# A minibinder on a Streptomyces primase/polymerase domain

The binder covered a largely hydrophobic patch of strands, bordered by helical turns and loops bearing histidines and arginines. This surface belongs to the target, a DNA primase/polymerase bifunctional N-terminal domain-containing protein from Streptomyces. Every structure and effect on binding described here was computed rather than measured.

Target: MADTTSPRPGEESSAREQDADHAAIRDWLTQAHPALRRPEWARHGVTILPLGIRFDALRIPAPRVHTAVGSSDTATVDVALRAQLHGPVVRDTRTDCYYVLVAPGATWDGPGARLTSGTFVAVPRSHHQASPVTWAVPPQHRDDLCDPADLAALLALAVES

Starting binder, 63 residues: SIKEVAKYYVDILIEDYGFTKKEAVKLIKKGLEDQPDIFLTIIEQTDDGSAEDFYKEVEKLDN

Predicted complex (target, then binder):
């Protein structure tokens, strides 16, 4: 089975993309949390972070996101969210929701809830780990955050009934 | 270990966010009470602890 373990163009490209994603995720995490640069903590697959200081999170029920996108297929949803939100989004299958990471103090009048001071969000350290908490859209640079207006636009296109 | 995880998150709040130790402990305890599922995610990454053990270790850090 050496031919299935041999690099193929798609696998080689995917591996390099995963390395770039991990680097971007690491930069985003450590820019906000220098203590995470310590090598003894590199094995934690998910980290919890306080909200209200460096960012807030808009927690949106997964059905609303899936309706807005027109699909519940993870790969399809991720592509759509990247294209429309332009910032980091965490998916949590345990609580069936998405967390859209935004600047602290953002207002939110849409569905779901704005999570801020006194609360936390769980974020994964890598893009493709087996976990109920995963990046739907990983951060692309160290200061990457979503604009709530982009989320509002996405959800308005999915007006139910 | 669960002790190391508790210290890690208290240290993040102190070192990276500027909370006092007392403030950091209070915030984590409230978070565990209000958002247990999020905290269970990190607790499950240890081989040796429960949420109760995590809470107790956080309390020990409150001088």
């Amino acid at each position: 089975m050496a031919d299935t373990t041999s690099p193929r163009p798609g696998e080689e490209s995917s591996a390099r993309e995963q390395d770039a994603d991990h680097a971007a995720i690491r930069d985003w995490l450590t820019q906000a949390h220098p203590a995470l640069r310590r090598p003894e903590w590199a094995r934690h697959g998910v980290t919890i972070l306080p909200l209200g200081i460096r960012f807030d999170a808009l927690r949106i029920p997964a059905p609303r996101v899936h309706t807005a996108v027109g699909s519940s297929d993870t790969a399809t949803v991720d592509v759509a969210l990247r294209a429309q939100l332009h910032g980091p989004v965490v998916r949590d299958t345990r609580t069936d929701c998405y967390y859209v990471l935004v600047a602290p103090g953002a207002t939110w009048d849409g569905p779901g809830a704005r999570l801020t001071s006194g609360t936390f969000v769980a974020v994964p350290r890598s893009h493709h780990q087996a976990s109920p908490v995963t990046w739907a859209v990983p951060p692309q640079h160290r200061d990457d955050l979503c604009d709530p207006a982009d989320l509002a636009a996405l959800l308005a296109l999915a007006v139910e009934s | 270990s669960i002790k190391e995880v508790a210290k890690y998150y208290v240290d993040i709040l102190i070192e990276d966010y500027g909370f006092t130790k007392k403030e950091a402990v209070k915030l984590i305890k409230k978070g565990l009470e209000d958002q247990p599922d999020i905290f269970l995610t990190i607790i499950e990454q240890t081989d040796d602890g429960s949420a109760e053990d995590f809470y107790k270790e956080v309390e020990k850090l409150d001088n």

Binder helix 1 ran past target H33, L36, W41 and P50, while helix 3 covered target V46, I48 and F120 to A122. Each mutant was made from the incumbent, the best design so far, and compared with it.

## 1. L13H and Q45E

On a quick computational pass, L13H with Q45E seemed binding-neutral, so the starting design stayed. Binder H13 kept leucine's contact with target P50 and added F120. Binder E45 retained a hydrogen bond to the target G45 backbone but let go of target H44 and V46. Gains and losses may have cancelled.

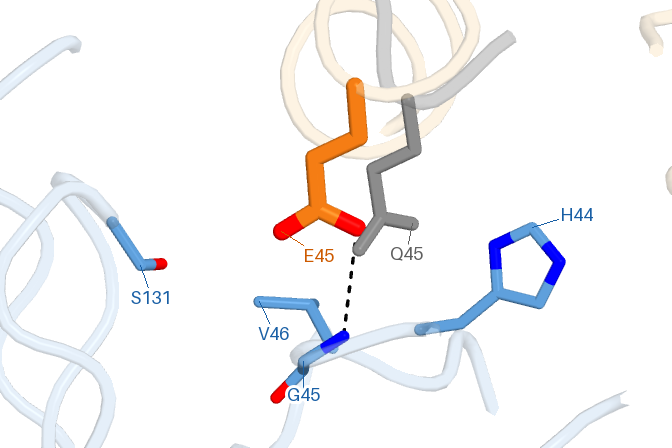
Q45E, with the old side chain gray, the new one orange, and target H44, G45 and V46 blue. In every panel, a dashed line is a polar contact in that particular model; only those that persist from model to model count as bonds in the text.

## 2. Y8F and T41I

By the model's reckoning, the Y8F, T41I mutant was a stronger binder, and it became the incumbent. Binder F8 stayed against target L36 and W41 and added A35, while binder I41 kept target V46 and reached R94. Extra nonpolar contact may have helped, though neither substitution was tested alone.

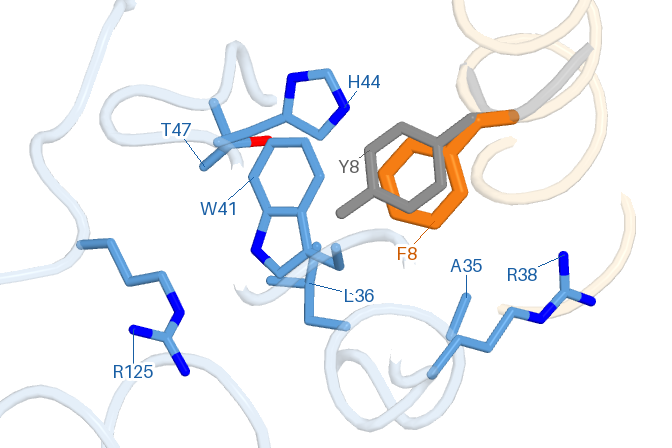
Y8F beside target A35, L36 and W41.

## 3. Y9V and Y17Q

With Y9V and Y17Q, the binder was predicted to bind less tightly, and both were dropped. Binder Y9 had lain against target T47 and I48, hydrogen-bonding to the latter's backbone; the short valine made no lasting contact. Binder Q17 kept the hydrogen bond to target H33 but lost the ring's packing against target H33 and R54.

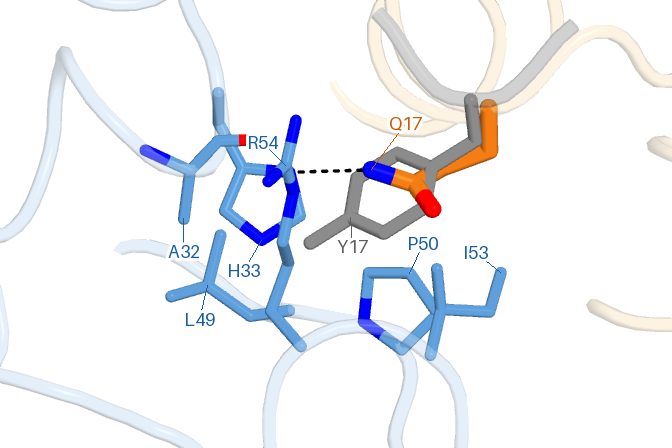
Y17Q among target H33, P50, I53 and R54.

## 4. E15W and Y17M

Predicted binding under E15W and Y17M was impaired, and the incumbent stood. Binder W15 surrendered a salt bridge to target R38 and found no replacement. Binder M17 still met target H33, P50 and I53, but lost target R54 and, lacking a hydroxyl, the hydrogen bond to H33.

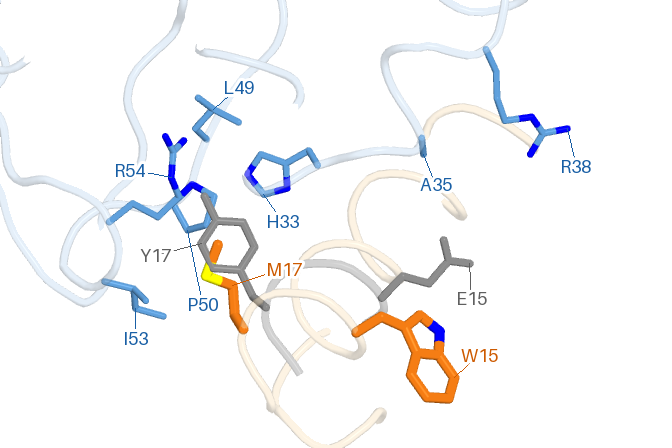
Y17M and E15W near target H33, R38, P50 and I53.

## 5. Y9Q and L27M

A quick calculation suggested that Y9Q with L27M helped binding, and both were carried forward. Binder Q9 preserved the hydrogen bond to the target I48 backbone and added one to target T47; a flexible amide plausibly suits this exposed strand. In helix 2, binder M27 only grazed target P50 and F120, where leucine had rested against G118 and F120.

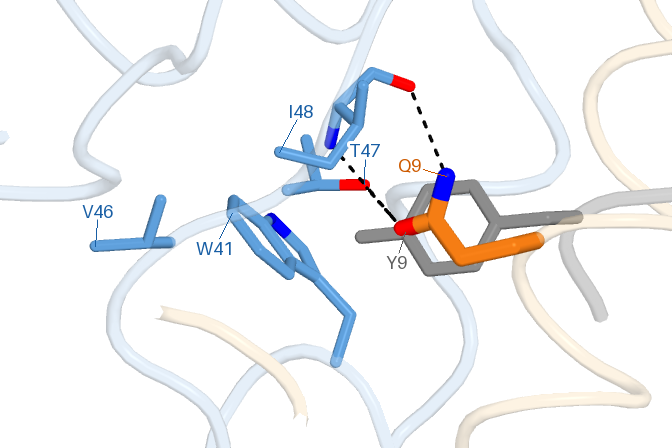
Y9Q beside target T47 and I48.

## 6. F8R and D37N

The model rated the F8R, D37N mutant about as good a binder as the incumbent, which stayed. Binder R8 kept target W41 and traded A35, L36 and R38 for H44. Binder N37 touched target T95 as aspartate had. Hydrogen bonds to target T47 and H33 also disappeared, so the contacts do not readily explain the tie.

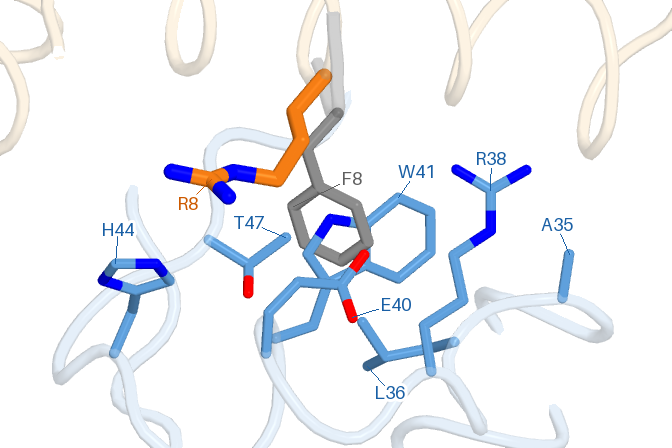
F8R near target L36, W41 and H44.

## 7. I41T and T46I

With I41T and T46I, the modelled binder appeared to bind more tightly and became the incumbent. The restored binder T41 lay against target A122 and V133, where isoleucine had met V46, P132 and V133. Binder I46, in a loop, brushed target H44, whereas threonine had made no lasting contact. These small shifts leave the gain unexplained.

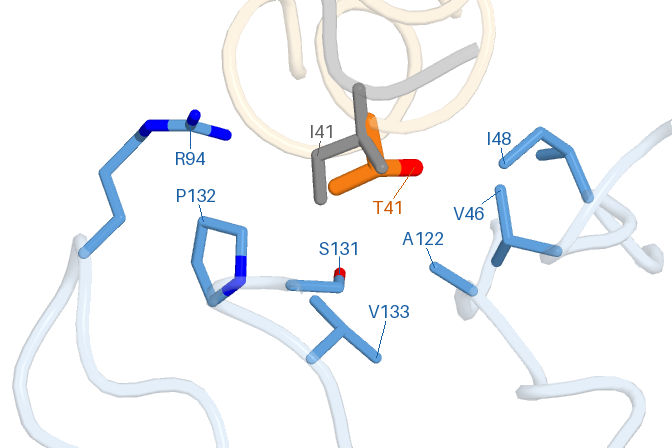
I41T near target V46, A122, P132 and V133.

## 8. Q9Y and I38Q

Computed binding under Q9Y and I38Q was severely impaired, and neither was kept. Binder I38 had nestled among target I48, F120 and V121. Glutamine instead hydrogen-bonded to target D92, Y99 and the A122 backbone, probably poor compensation for lost hydrophobic burial. Binder Y9 kept the bond to the target I48 backbone and added contact with T47.

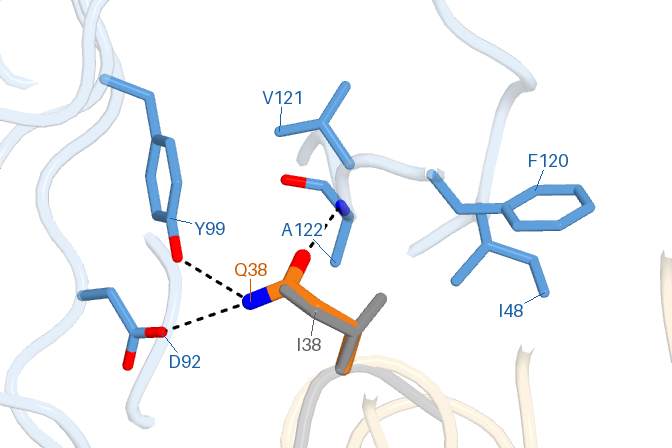
I38Q among target I48, D92, Y99, F120 and A122.

## 9. D11P and I38V

On a quick computational pass, D11P with I38V seemed to hurt binding badly, and the pair was discarded. Binder P11 lost a salt bridge to target R38 and, having no backbone amide hydrogen, probably destabilized helix 1. Binder V38 kept isoleucine's partners and added target A122, although the smaller side chain may have filled the site less well.

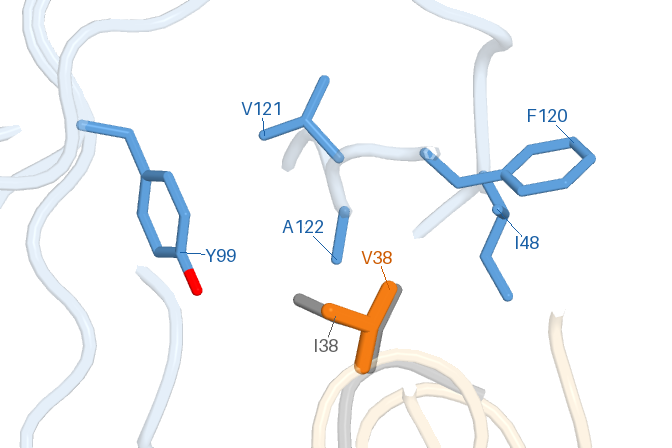
I38V against target I48, F120, V121 and A122.

## 10. F8Y and F19Y

By the model's reckoning, the F8Y, F19Y mutant bound more strongly than the incumbent and replaced it. Binder Y8 kept target L36 and W41, added H44 and T47, and hydrogen-bonded to target T47 and R125. Binder Y19, in a loop, loosened phenylalanine's contact with target I53. The new bonds may have helped, but the reverse substitution, Y8F, had also been part of a gain, so context or the accompanying substitution probably mattered.

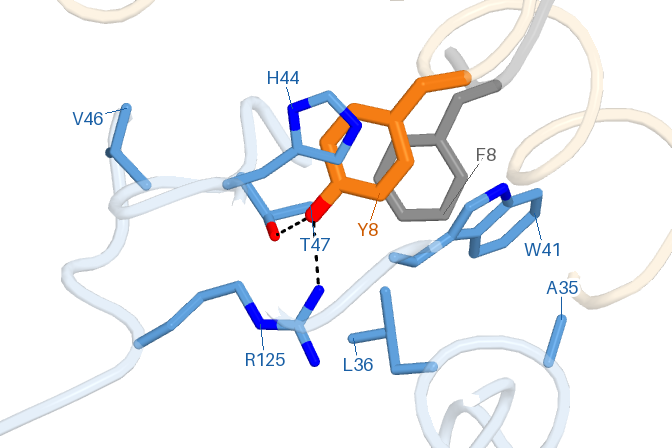
F8Y among target L36, W41, T47 and R125.

## 11. I38F and E44Y

With I38F and E44Y, the binder was expected to bind far less tightly, and the incumbent remained. Binder F38 reached target Y99 and A122 but left I48, and its neighbor F39 lost target F120, suggesting that the ring fitted poorly. Binder Y44 reduced a salt bridge with target R94 to a glancing contact.

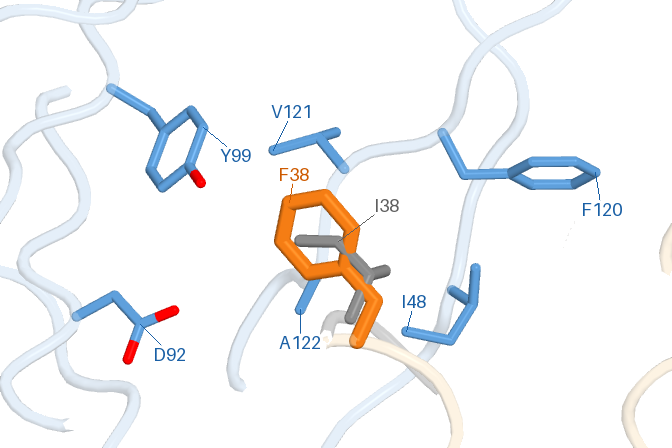
I38F among target I48, Y99, F120 and V121.

## 12. V5E and D16N

Predicted binding under V5E and D16N was greatly impaired, and both were dropped. Binder V5 had skimmed target H44; glutamate formed a salt bridge with target R125, while binder E4 lost its own with target R43. Binder N16 kept its backbone bond to target R54 but lost target H33 and A35. Aspartate's carboxylate was probably the better acceptor for the A35 backbone amide near the start of a target helix.

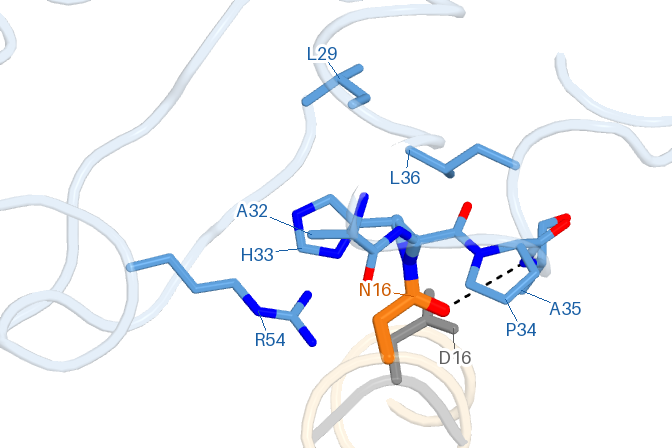
D16N near target H33, A35 and R54.

## 13. Q9Y and E15D

A quick calculation suggested that Q9Y with E15D hurt binding greatly, so the incumbent stood. Binder D15, a carbon shorter than glutamate, lost target A35 and the salt bridge to R38. Binder Y9 bonded to target T47 instead of the I48 backbone, and binder Y8 lost its bonds to target T47 and R125, perhaps through crowding.

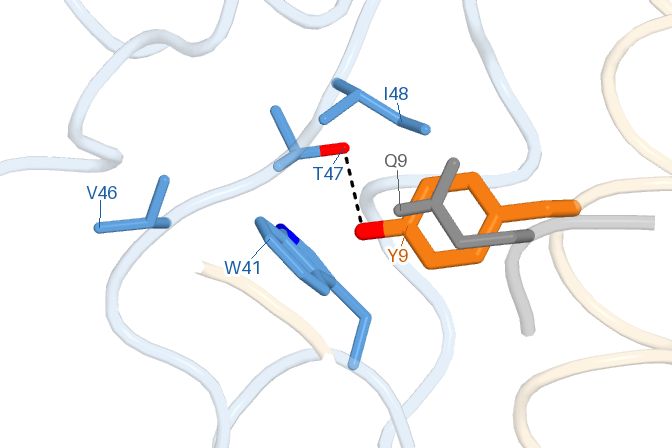
Q9Y beside target W41, T47 and I48.

## 14. Q9Y and I38Q

The model judged Q9Y with I38Q, now on the newer incumbent, a far weaker binder, and it was again rejected. Binder Q38 once more exchanged hydrophobic packing for hydrogen bonds. Binder Y9 bonded to target T47 and the I48 backbone, while binder Y8 lost its bonds to target T47 and R125. New polar contacts apparently could not cover the losses.

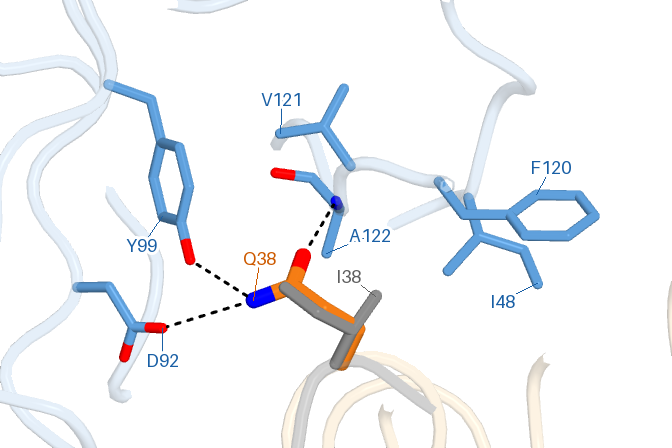
I38Q near target D92, Y99, V121 and A122.

## 15. I12M and M27W

With I12M and M27W, the modelled binder appeared to bind much less tightly, and neither was kept. Binder M12 left target L36 and W41 for L49, and binder W27 left target F120 for G118. Binder Y8 also lost its bond to target R125. Each substitution gave up an aromatic partner, which may explain the decline.

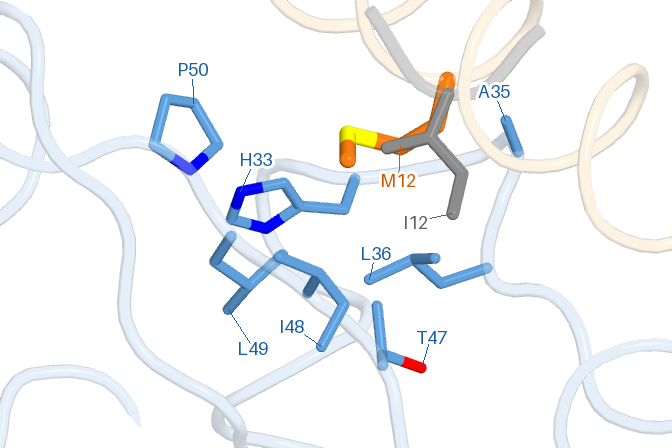
I12M near target L36 and L49.

## 16. D16L and Y17Q

Computed binding under D16L and Y17Q was impaired, and the incumbent stayed. Binder L16 shifted to target L29, T30 and L36, abandoning the hydrogen bonds to target A35 and R54. Binder Q17 retained only target I53. The new nonpolar contacts seemingly could not replace the network at this end of helix 1.

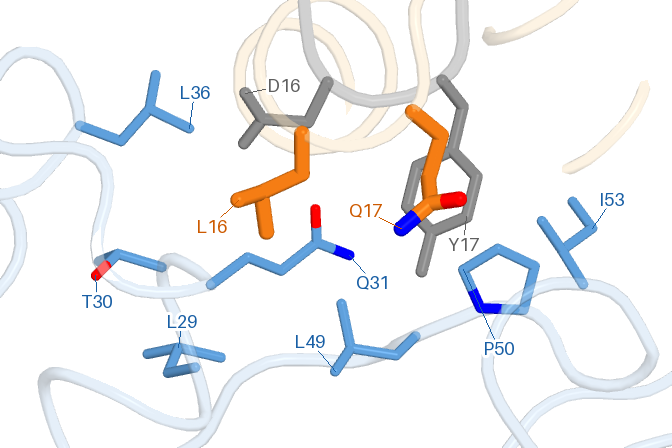
D16L and Y17Q near target L29, T30, L36 and I53.

## What the target wants

The best design was mutant 10: SIKEVAKYQVDILIEDYGYTKKEAVKMIKKGLEDQPDIFLTIIEQIDDGSAEDFYKEVEKLDN

It was predicted to bind far better than the start and differed by Y9Q, F19Y, L27M and T46I; positions 8 and 41 had reverted.

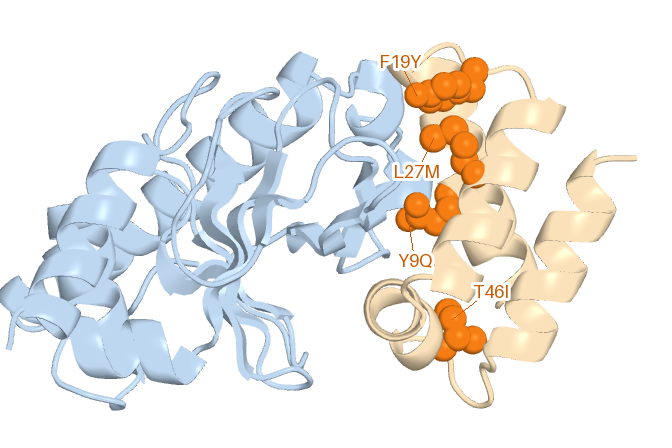
The final complex, target pale blue and binder pale orange, with side chains that differ from the start as orange spheres.

Because substitutions came in pairs, single-position preferences remain inferences. In binder helix 3, the predictions favored isoleucine at 38, with F39 and I42 completing a hydrophobic cover over target I48 and F120. In binder helix 1, they favored an aromatic residue at 8 (though arginine was tolerated) and isoleucine at 12 against target L36 and W41. They also favored binder Q9 along the target I48 backbone, and binder D16 and Y17 around target H33. At the rim, binder glutamates 4, 15 and 44 paired with target R43, R38 and R94, respectively.

The predictions argued against changing the size or polarity of binder residue 38, placing proline within helix 1, restoring tyrosine at 9, and removing or shortening the acidic side chains at 15, 16 and 44.